# Tuning a minibinder against a tautomerase-like protein from Adineta steineri

The starting design is a 65-residue minibinder, modelled against a tautomerase cis-CaaD-like domain-containing protein from Adineta steineri. Every structure and every shift in binding here is computed, and none has been measured.

Target sequence: MPLYIIEHPTALLNMKQKEQICKEITRIHCDITSGLPSFVNVVFHTTDDNVEFVNNKLRHKSRIIGNIRADRSAEAREALINQINEAWLTIVGERCHFIALNEVKSENIAEDGIMLPASGKELEWLAKNMKTFEERAEKGEETSQDLLADLKAMQSKT

Starting binder: SNLSSEESEALFDEGMRLVAAIKRDDSPRLRRRLRRAIRRMSEGSGYVMLAYANHKGVSLKGVLK

Computed backbone of the complex, before any changes:
């Protein structure tokens, strides 16, 4: 967690733009929330088959829905929205029509079968689950391998 | 690490107690105990303990290789 869902017409974004958007969303989210890249999910859905209305008129628009943990400050939520919008405009060359943040309580979220921590308990939660993460990484799970690499990189910065 | 999950949690809890003690009265003895505790942890748990200690204002260098 987080999970960013991007809806767009197929022709709006090529693969390079999707990679750039994903990289910028990941950077922006982690910079603002002190999160780890290994937990950031970005998903792209094409909308060409949708029947979509705006003002009761058929319109296909780009949309970003960010699902984030609850307990982020109002300032953090505003910064996420503004910086993602600016990155989108730069990469795509036109504004995103819509961005919204859904706040999800950590007790309503599990990732790979593990319930998420309360805000401010992330390090204790990592420690409690570390044997599981290390065992999964040894078995080749890429998400757990990425987490261990992120933790190593974070230690090197301090 | 050869530690059970319960042993790993207890060791991490000991590390947190040592960080709190160092914050109250920083000493070479307490820092040596914390370094020894970290070296008994798995590699991943050691990284997390270092991040925890740093977040609390207790910086340790050269503990993990």
């Amino acid at each position: 967690m987080p999970l960013y869902i991007i809806e767009h017409p197929t022709a709006l974004l090529n693969m390079k733009q999707k990679e750039q958007i994903c990289k910028e969303i990941t950077r922006i989210h982690c910079d603002i929330t002190s999160g780890l890249p290994s937990f950031v999910n970005v998903v792209f859905h094409t909308t060409d088959d949708n029947v979509e209305f705006v003002n009761n008129k058929l319109r296909h628009k780009s949309r970003i829905i960010g699902n984030i943990r609850a307990d982020r400050s109002a300032e953090a939520r505003e910064a996420l929205i503004n910086q993602i919008n600016e990155a989108w405009l730069t990469i795509v060359g036109e504004r995103c029509h819509f961005i919204a943040l859904n706040e999800v309580k950590s007790e309503n979220i599990a990732e790979d079968g593990i319930m998420l921590p309360a805000s401010g308990k992330e390090l204790e939660w990592l420690a409690k689950n570390m044997k599981t993460f290390e065992e999964r990484a040894e078995k080749g799970e890429e998400t757990s391998q990425d987490l261990l690499a992120d933790l190593k990189a974070m230690q090197s910065k301090t | 690490s050869n530690l059970s999950s319960e042993e790993s949690e207890a060791l991490f809890d000991e590390g947190m107690r040592l960080v709190a003690a160092i914050k109250r009265d920083d000493s070479p003895r307490l820092r040596r105990r914390l370094r020894r505790a970290i070296r008994r942890m798995s590699e991943g748990s050691g990284y997390v303990m270092l991040a925890y200690a740093n977040h609390k204002g207790v910086s340790l260098k050269g503990v993990l290789k």

The binder's third helix lies against the target's C-terminal helices, with Tyr47, Val48, Ala51 and Tyr52 covering a patch around target Leu123, Leu126 and Leu151. Phe12, in the first helix, rests on target Ala127. Ser42 and the Gly44 backbone hydrogen-bond to target Glu134, and the Leu3 backbone to target Lys131.

Below, residues numbered above 65 are the target's and the rest are the binder's. Each round modifies the best design so far, called the reference.

## Round 1

Tyr52, which rests on Leu123, goes to His. The swap is predicted to be harmless but no gain, so the reference stays. His keeps the contact, suggesting a smaller ring suffices.

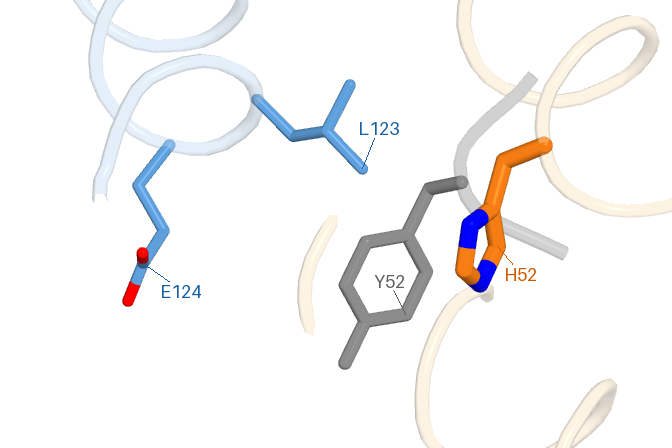
Tyr52 to His near Leu123 and Glu124, with the old side chain gray, the new one orange and target residues blue. The close-ups each come from a single predicted structure, whose polar contacts are dashed; the text goes by what most predictions agree on, which may be fewer bonds.

## Round 2

Ser5, which grazes Lys131, goes to Ala. Predicted binding hardly moves, and the change is not kept. Ala grazes the same lysine, so the hydroxyl seems dispensable.

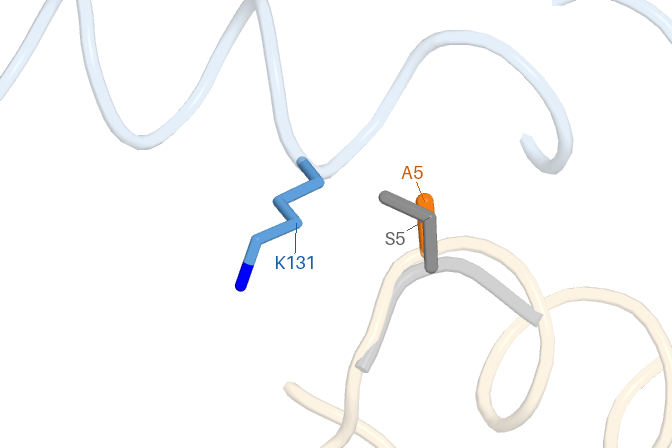
Ser5 to Ala beside Lys131.

## Round 3

This round changes Ser4 to Gly, Gly44 to Met and Ser45 to Leu. Ser4 brushes Lys131, Gly44 bonds to Glu134, and Ser45 skims Ala127, Met130 and Glu134.

The set is predicted to be harmful and is dropped. Met44 reaches Met130 and Leu148, and Leu45 meets Ala127, but position 44 loses its hydrogen bond and Leu50 leaves Gln155. Added hydrophobic contact apparently need not mean a better fit.

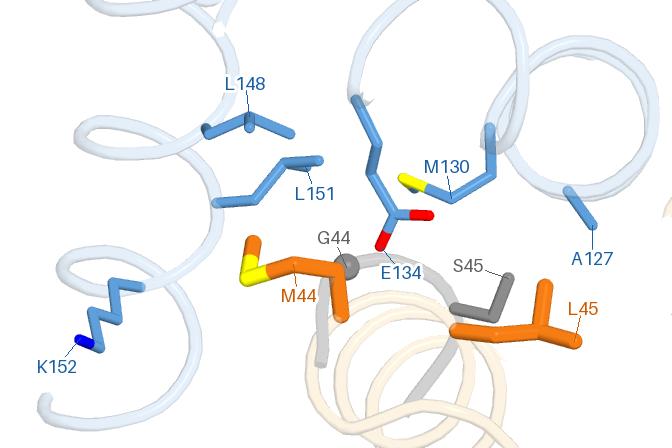
Gly44 to Met and Ser45 to Leu among Ala127, Met130, Glu134 and Leu148.

## Round 4

The changes are Glu43 to Arg, Val48 to Ala, Leu50 to His and Lys61 to Tyr. Val48 sits on Leu123, Leu126 and Leu151, and Leu50 on Gln155, while Glu43 and Lys61 just reach Glu134 and Thr158, respectively.

This is predicted to be very harmful, and is discarded. No reliable binding arrangement emerges. Shrinking Val48 could leave a gap among the leucines, though any of the four may contribute.

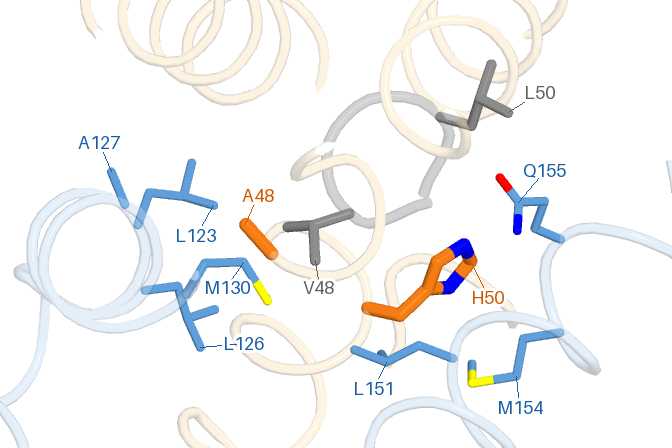
Val48 to Ala and Leu50 to His near Leu123, Leu126, Leu151 and Gln155.

## Round 5

Ser45, skimming Ala127, Met130 and Glu134, goes to Leu alone. The change is predicted to be helpful and enters the reference.

Leu45 settles on Ala127 and Met130, while Val48 trades Leu151 for Ala127. A hydrocarbon side chain probably suits this nonpolar spot better than a hydroxyl. Round 3's loss therefore seems to involve Gly4, Met44 or the combination.

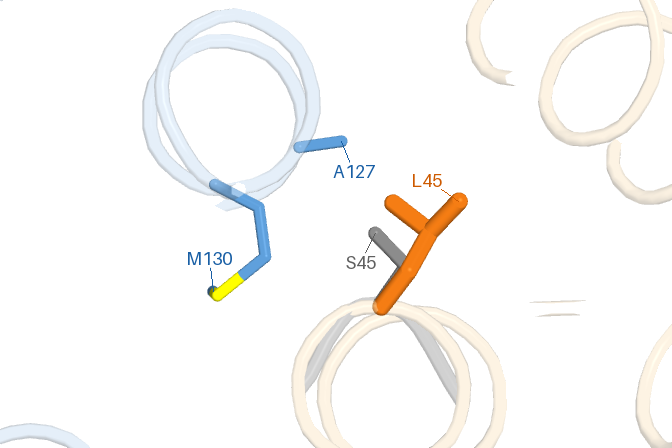
Ser45 to Leu against Ala127 and Met130.

## Round 6

Next come Leu3 to Asp, Leu45 to Tyr, Tyr47 to Val and Val48 to Ala. Leu3 brushes Lys131, Leu45 covers Ala127 and Met130, Tyr47 lies on Leu151 and Lys152, and Val48 touches Leu123, Leu126 and Ala127.

Together they are predicted to be severely harmful, leaving the reference in place. The binder's placement becomes uncertain, plausibly because three packing residues are reshaped at once.

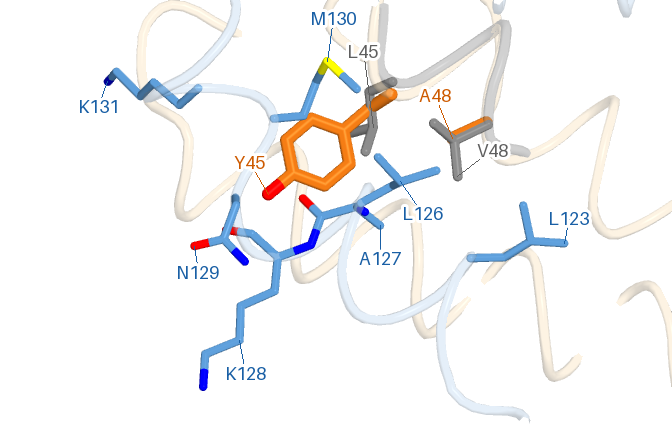
Leu45 to Tyr and Val48 to Ala, overlaid on the reference pose near Leu123, Ala127 and Met130.

## Round 7

Met16, at the edge of Glu124, goes to Lys, and Ser42, bonded to Glu134, goes to Val. The pair is predicted to be very harmful and is rejected. There is no dependable pose to inspect. Val cannot make serine's side-chain hydrogen bond, a possible cause, but Lys16 is not cleared.

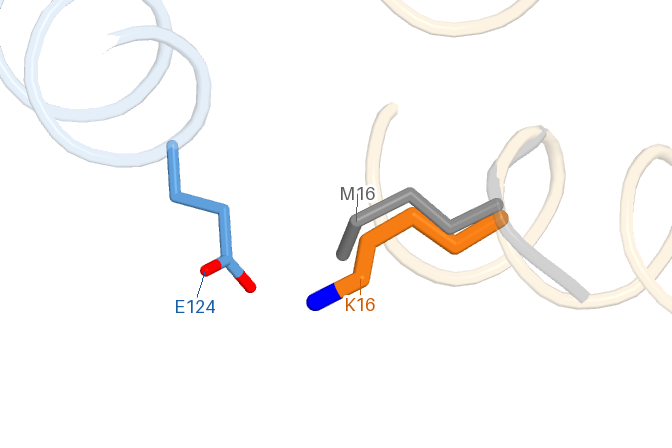
Met16 to Lys, overlaid on the reference pose beside Glu124.

## Round 8

Val48, against Leu123, Leu126 and Ala127, goes to Tyr. The prediction is a strongly harmful effect, so Val stays. Tyr touches Leu123, Leu126, Met130 and Leu151, and Ser5 gains a hydrogen bond to the Lys128 backbone. Those contacts don't explain the loss; the ring may simply be too bulky.

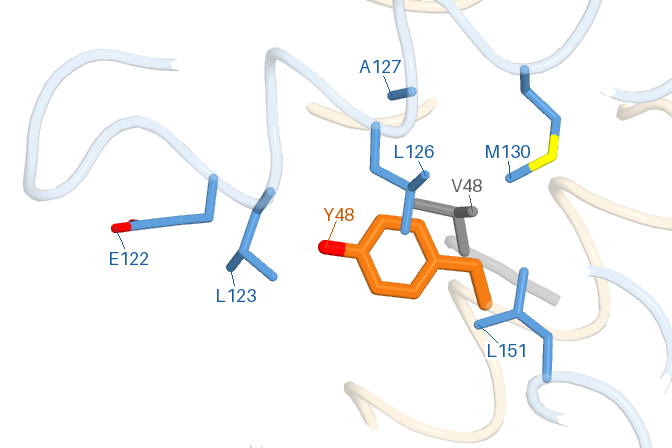
Val48 to Tyr among Leu123, Leu126, Met130 and Leu151.

## Round 9

Ser5, grazing Lys131, goes to Ala, and Phe12, on Ala127, goes to Trp. This pair is predicted to be helpful, and both carry forward.

Trp12 stays on Ala127, Val48 regains Leu151, and Tyr52 leaves Leu123. Since Ala5 alone made no difference earlier, Trp is the likelier contributor, perhaps because tiny Ala127 leaves room for a broad ring.

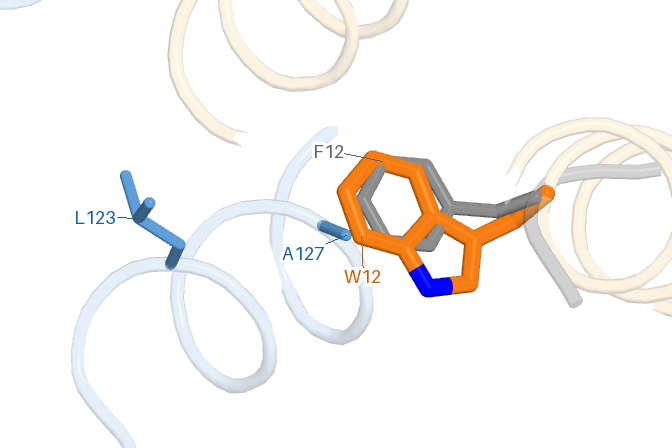
Phe12 to Trp near Leu123 and Ala127.

## Round 10

The changes are Trp12 to Phe, Val48 to Ala and Ser59 to Asp. Trp12 covers Ala127, Val48 touches Ala127 and the three leucines, and Ser59 has no lasting contact.

They are predicted to be very harmful and are not kept. Phe12 touches Leu123 and Ala127, but Ala48 retains only Leu151. Asp13 also approaches the like-charged Glu124, and Leu3 loses its hydrogen bond. Thinner central packing is a plausible cause.

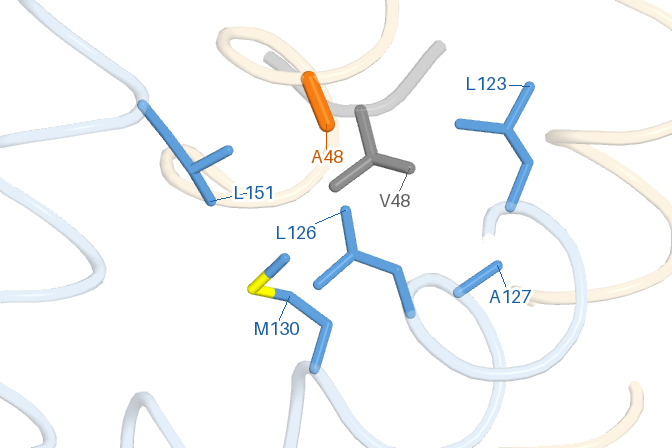
Val48 to Ala near Leu123, Leu126, Ala127 and Leu151.

## Round 11

This round tries Ser42 to Tyr, Leu50 to Trp and Ala51 to Phe. Ser42 bonds to Glu134, Leu50 leans on Gln155, and Ala51 brushes Leu123 and Met154.

Predicted to be badly harmful, the trio is dropped. The model finds no convincing placement, perhaps because three new rings crowd the interface.

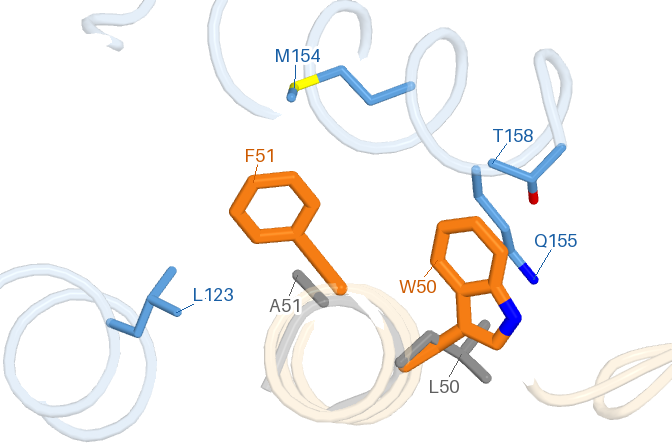
Ala51 to Phe and Leu50 to Trp near Leu123, Met154 and Gln155.

## Round 12

Gly44, whose backbone bonds to Glu134, goes to Pro. This is predicted to be harmless, without improving on the reference, so Gly remains. Proline has no backbone NH to donate, but nestles against Met130, Glu134 and Leu148. That packing may offset the lost bond.

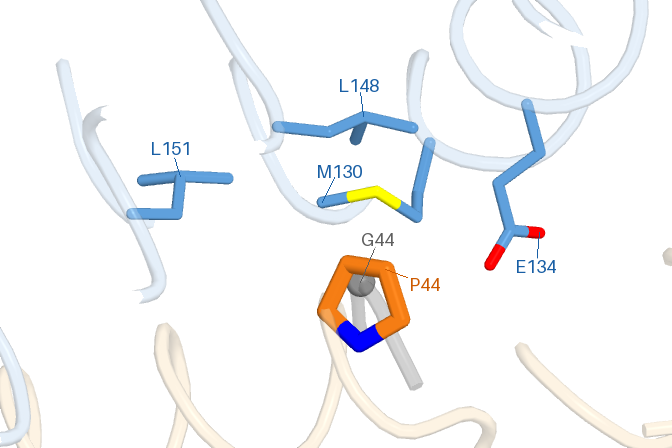
Gly44 to Pro near Met130, Glu134 and Leu148.

## Round 13

The changes are Glu9 to Asn, Gly44 to Pro and His55 to Arg. Glu9 has no stable contact, Gly44 bonds to Glu134, and His55 grazes Leu123.

The combination is predicted to be helpful and becomes the reference. Arg55 forms a salt bridge with Glu124, hydrogen-bonds to the Gly120 backbone and lies along Leu123. Pro44 packs as in round 12, and Asn9 brushes Ala127 and Lys128. Arginine's reach and charge offer an attractive explanation, though it is not tested alone.

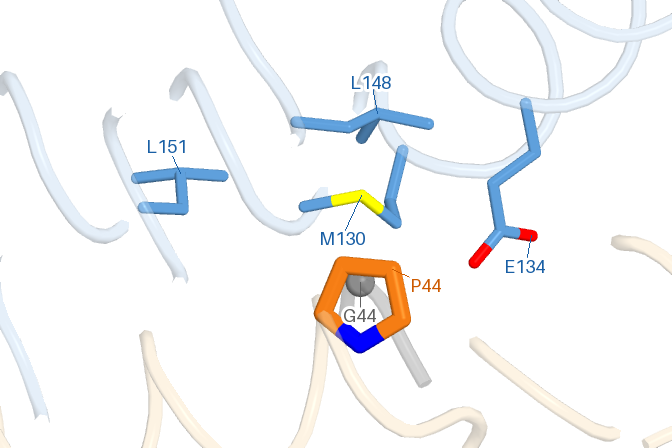
Gly44 to Pro beside Met130, Glu134, Leu148 and Leu151.

## Round 14

Next are Met16 to Glu, Tyr47 to Trp, Ala53 to Leu and Leu60 to His. Met16 skims Glu124, Tyr47 covers Leu151, Lys152 and Gln155, and the other two have no persistent contact.

All four carry forward, as the set is predicted to be helpful. Trp47 keeps the same partners and may cover them more fully. Leu53 and His60 stay off the target, while Glu16 puts like charge near Glu124. The contacts don't settle where the gain comes from.

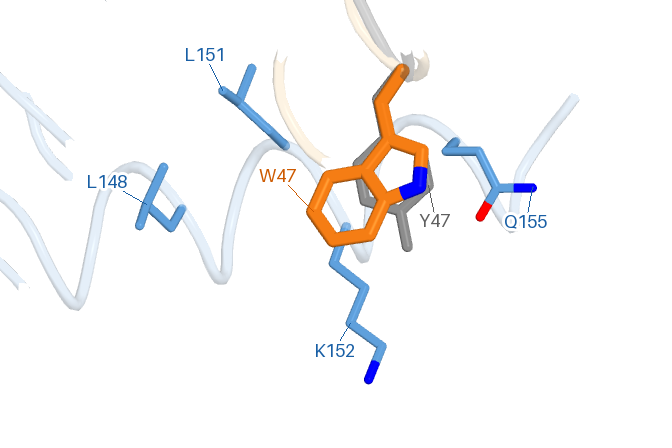
Tyr47 to Trp near Leu151, Lys152 and Gln155.

## Round 15

Asn9, brushing Ala127 and Lys128, goes to Tyr. The predicted effect is neutral, so Asn stays. Tyr packs against both residues, suggesting that extra contact here adds little.

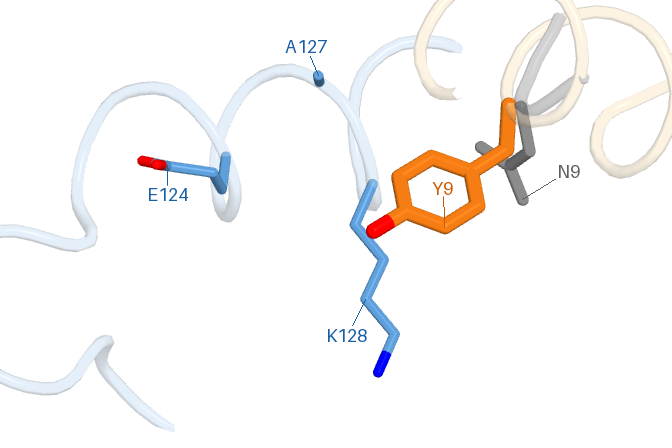
Asn9 to Tyr beside Ala127 and Lys128.

## Round 16

The changes are Ser42 to Tyr, Pro44 to Ile, Leu45 to Glu and Leu50 to Lys. Ser42 bonds to Glu134, Pro44 touches Met130 and Leu148, Leu45 covers Ala127 and Met130, and Leu50 is now off the target.

This set is predicted to be very harmful and is discarded. No trustworthy pose results. Placing charge on a nonpolar spot and replacing Ser42 are both suspects.

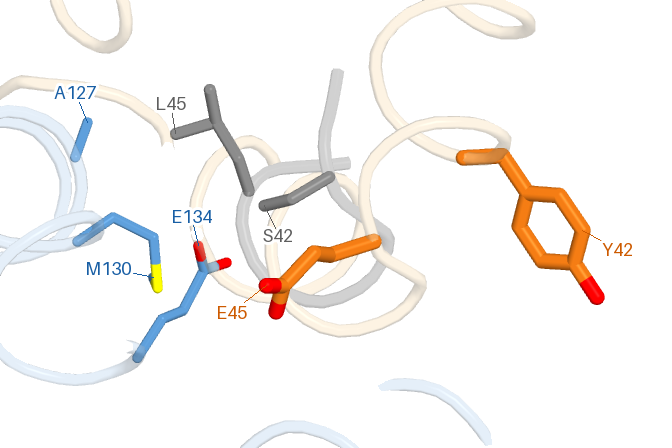
Ser42 to Tyr and Leu45 to Glu, overlaid on the reference pose near Ala127, Met130 and Glu134.

## Round 17

Val48, on Leu123, Leu126 and Leu151, goes to Tyr in the current reference. Again it is predicted to be strongly harmful, and Val stays. This time the binder has no reliable placement, consistent with too little room for the ring.

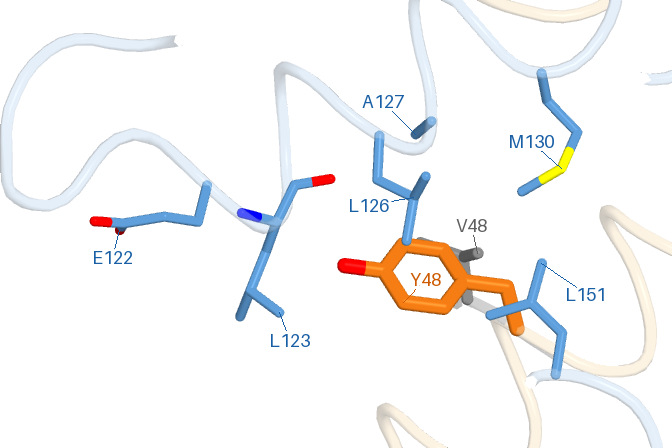
Val48 to Tyr near Leu123, Leu126 and Leu151.

## What this target wants

The best design is the one from round 14. Its modelled interface is confident, and it is predicted to bind far better than the start.

Final binder: SNLSAEESNALWDEGERLVAAIKRDDSPRLRRRLRRAIRRMSEPLGWVMLAYLNRKGVSHKGVLK

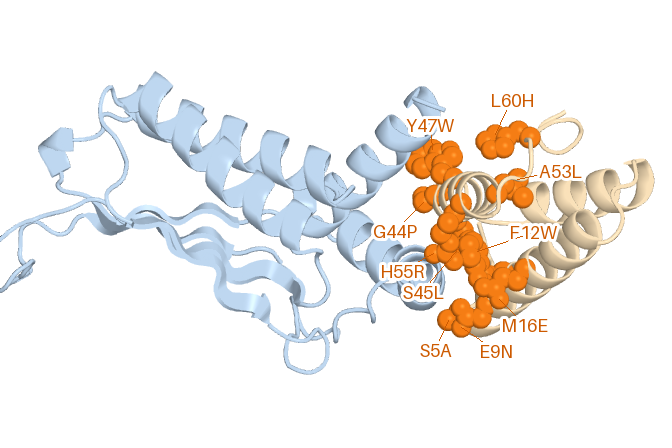
The final complex, with the target pale blue, the binder pale orange and side chains differing from the start as orange spheres.

The predictions favor closely fitted hydrophobic packing from the third helix: Val48 among the target's leucines, Leu45 on Ala127 and Met130, and a large aromatic at 47 over Leu151. Trp12 on Ala127 appears to add to this, with Pro44 tolerated and a small Ala51 nearby. At the edges, they favor keeping Ser42 bonded to Glu134 and Arg55 paired with Glu124, although neither is tested in isolation.

The clearest thing to avoid is Tyr at 48. Ala at 48, replacements for Ser42, and Tyr or Glu at 45 appear only in combinations predicted to bind much worse, so they warrant caution without carrying individual blame.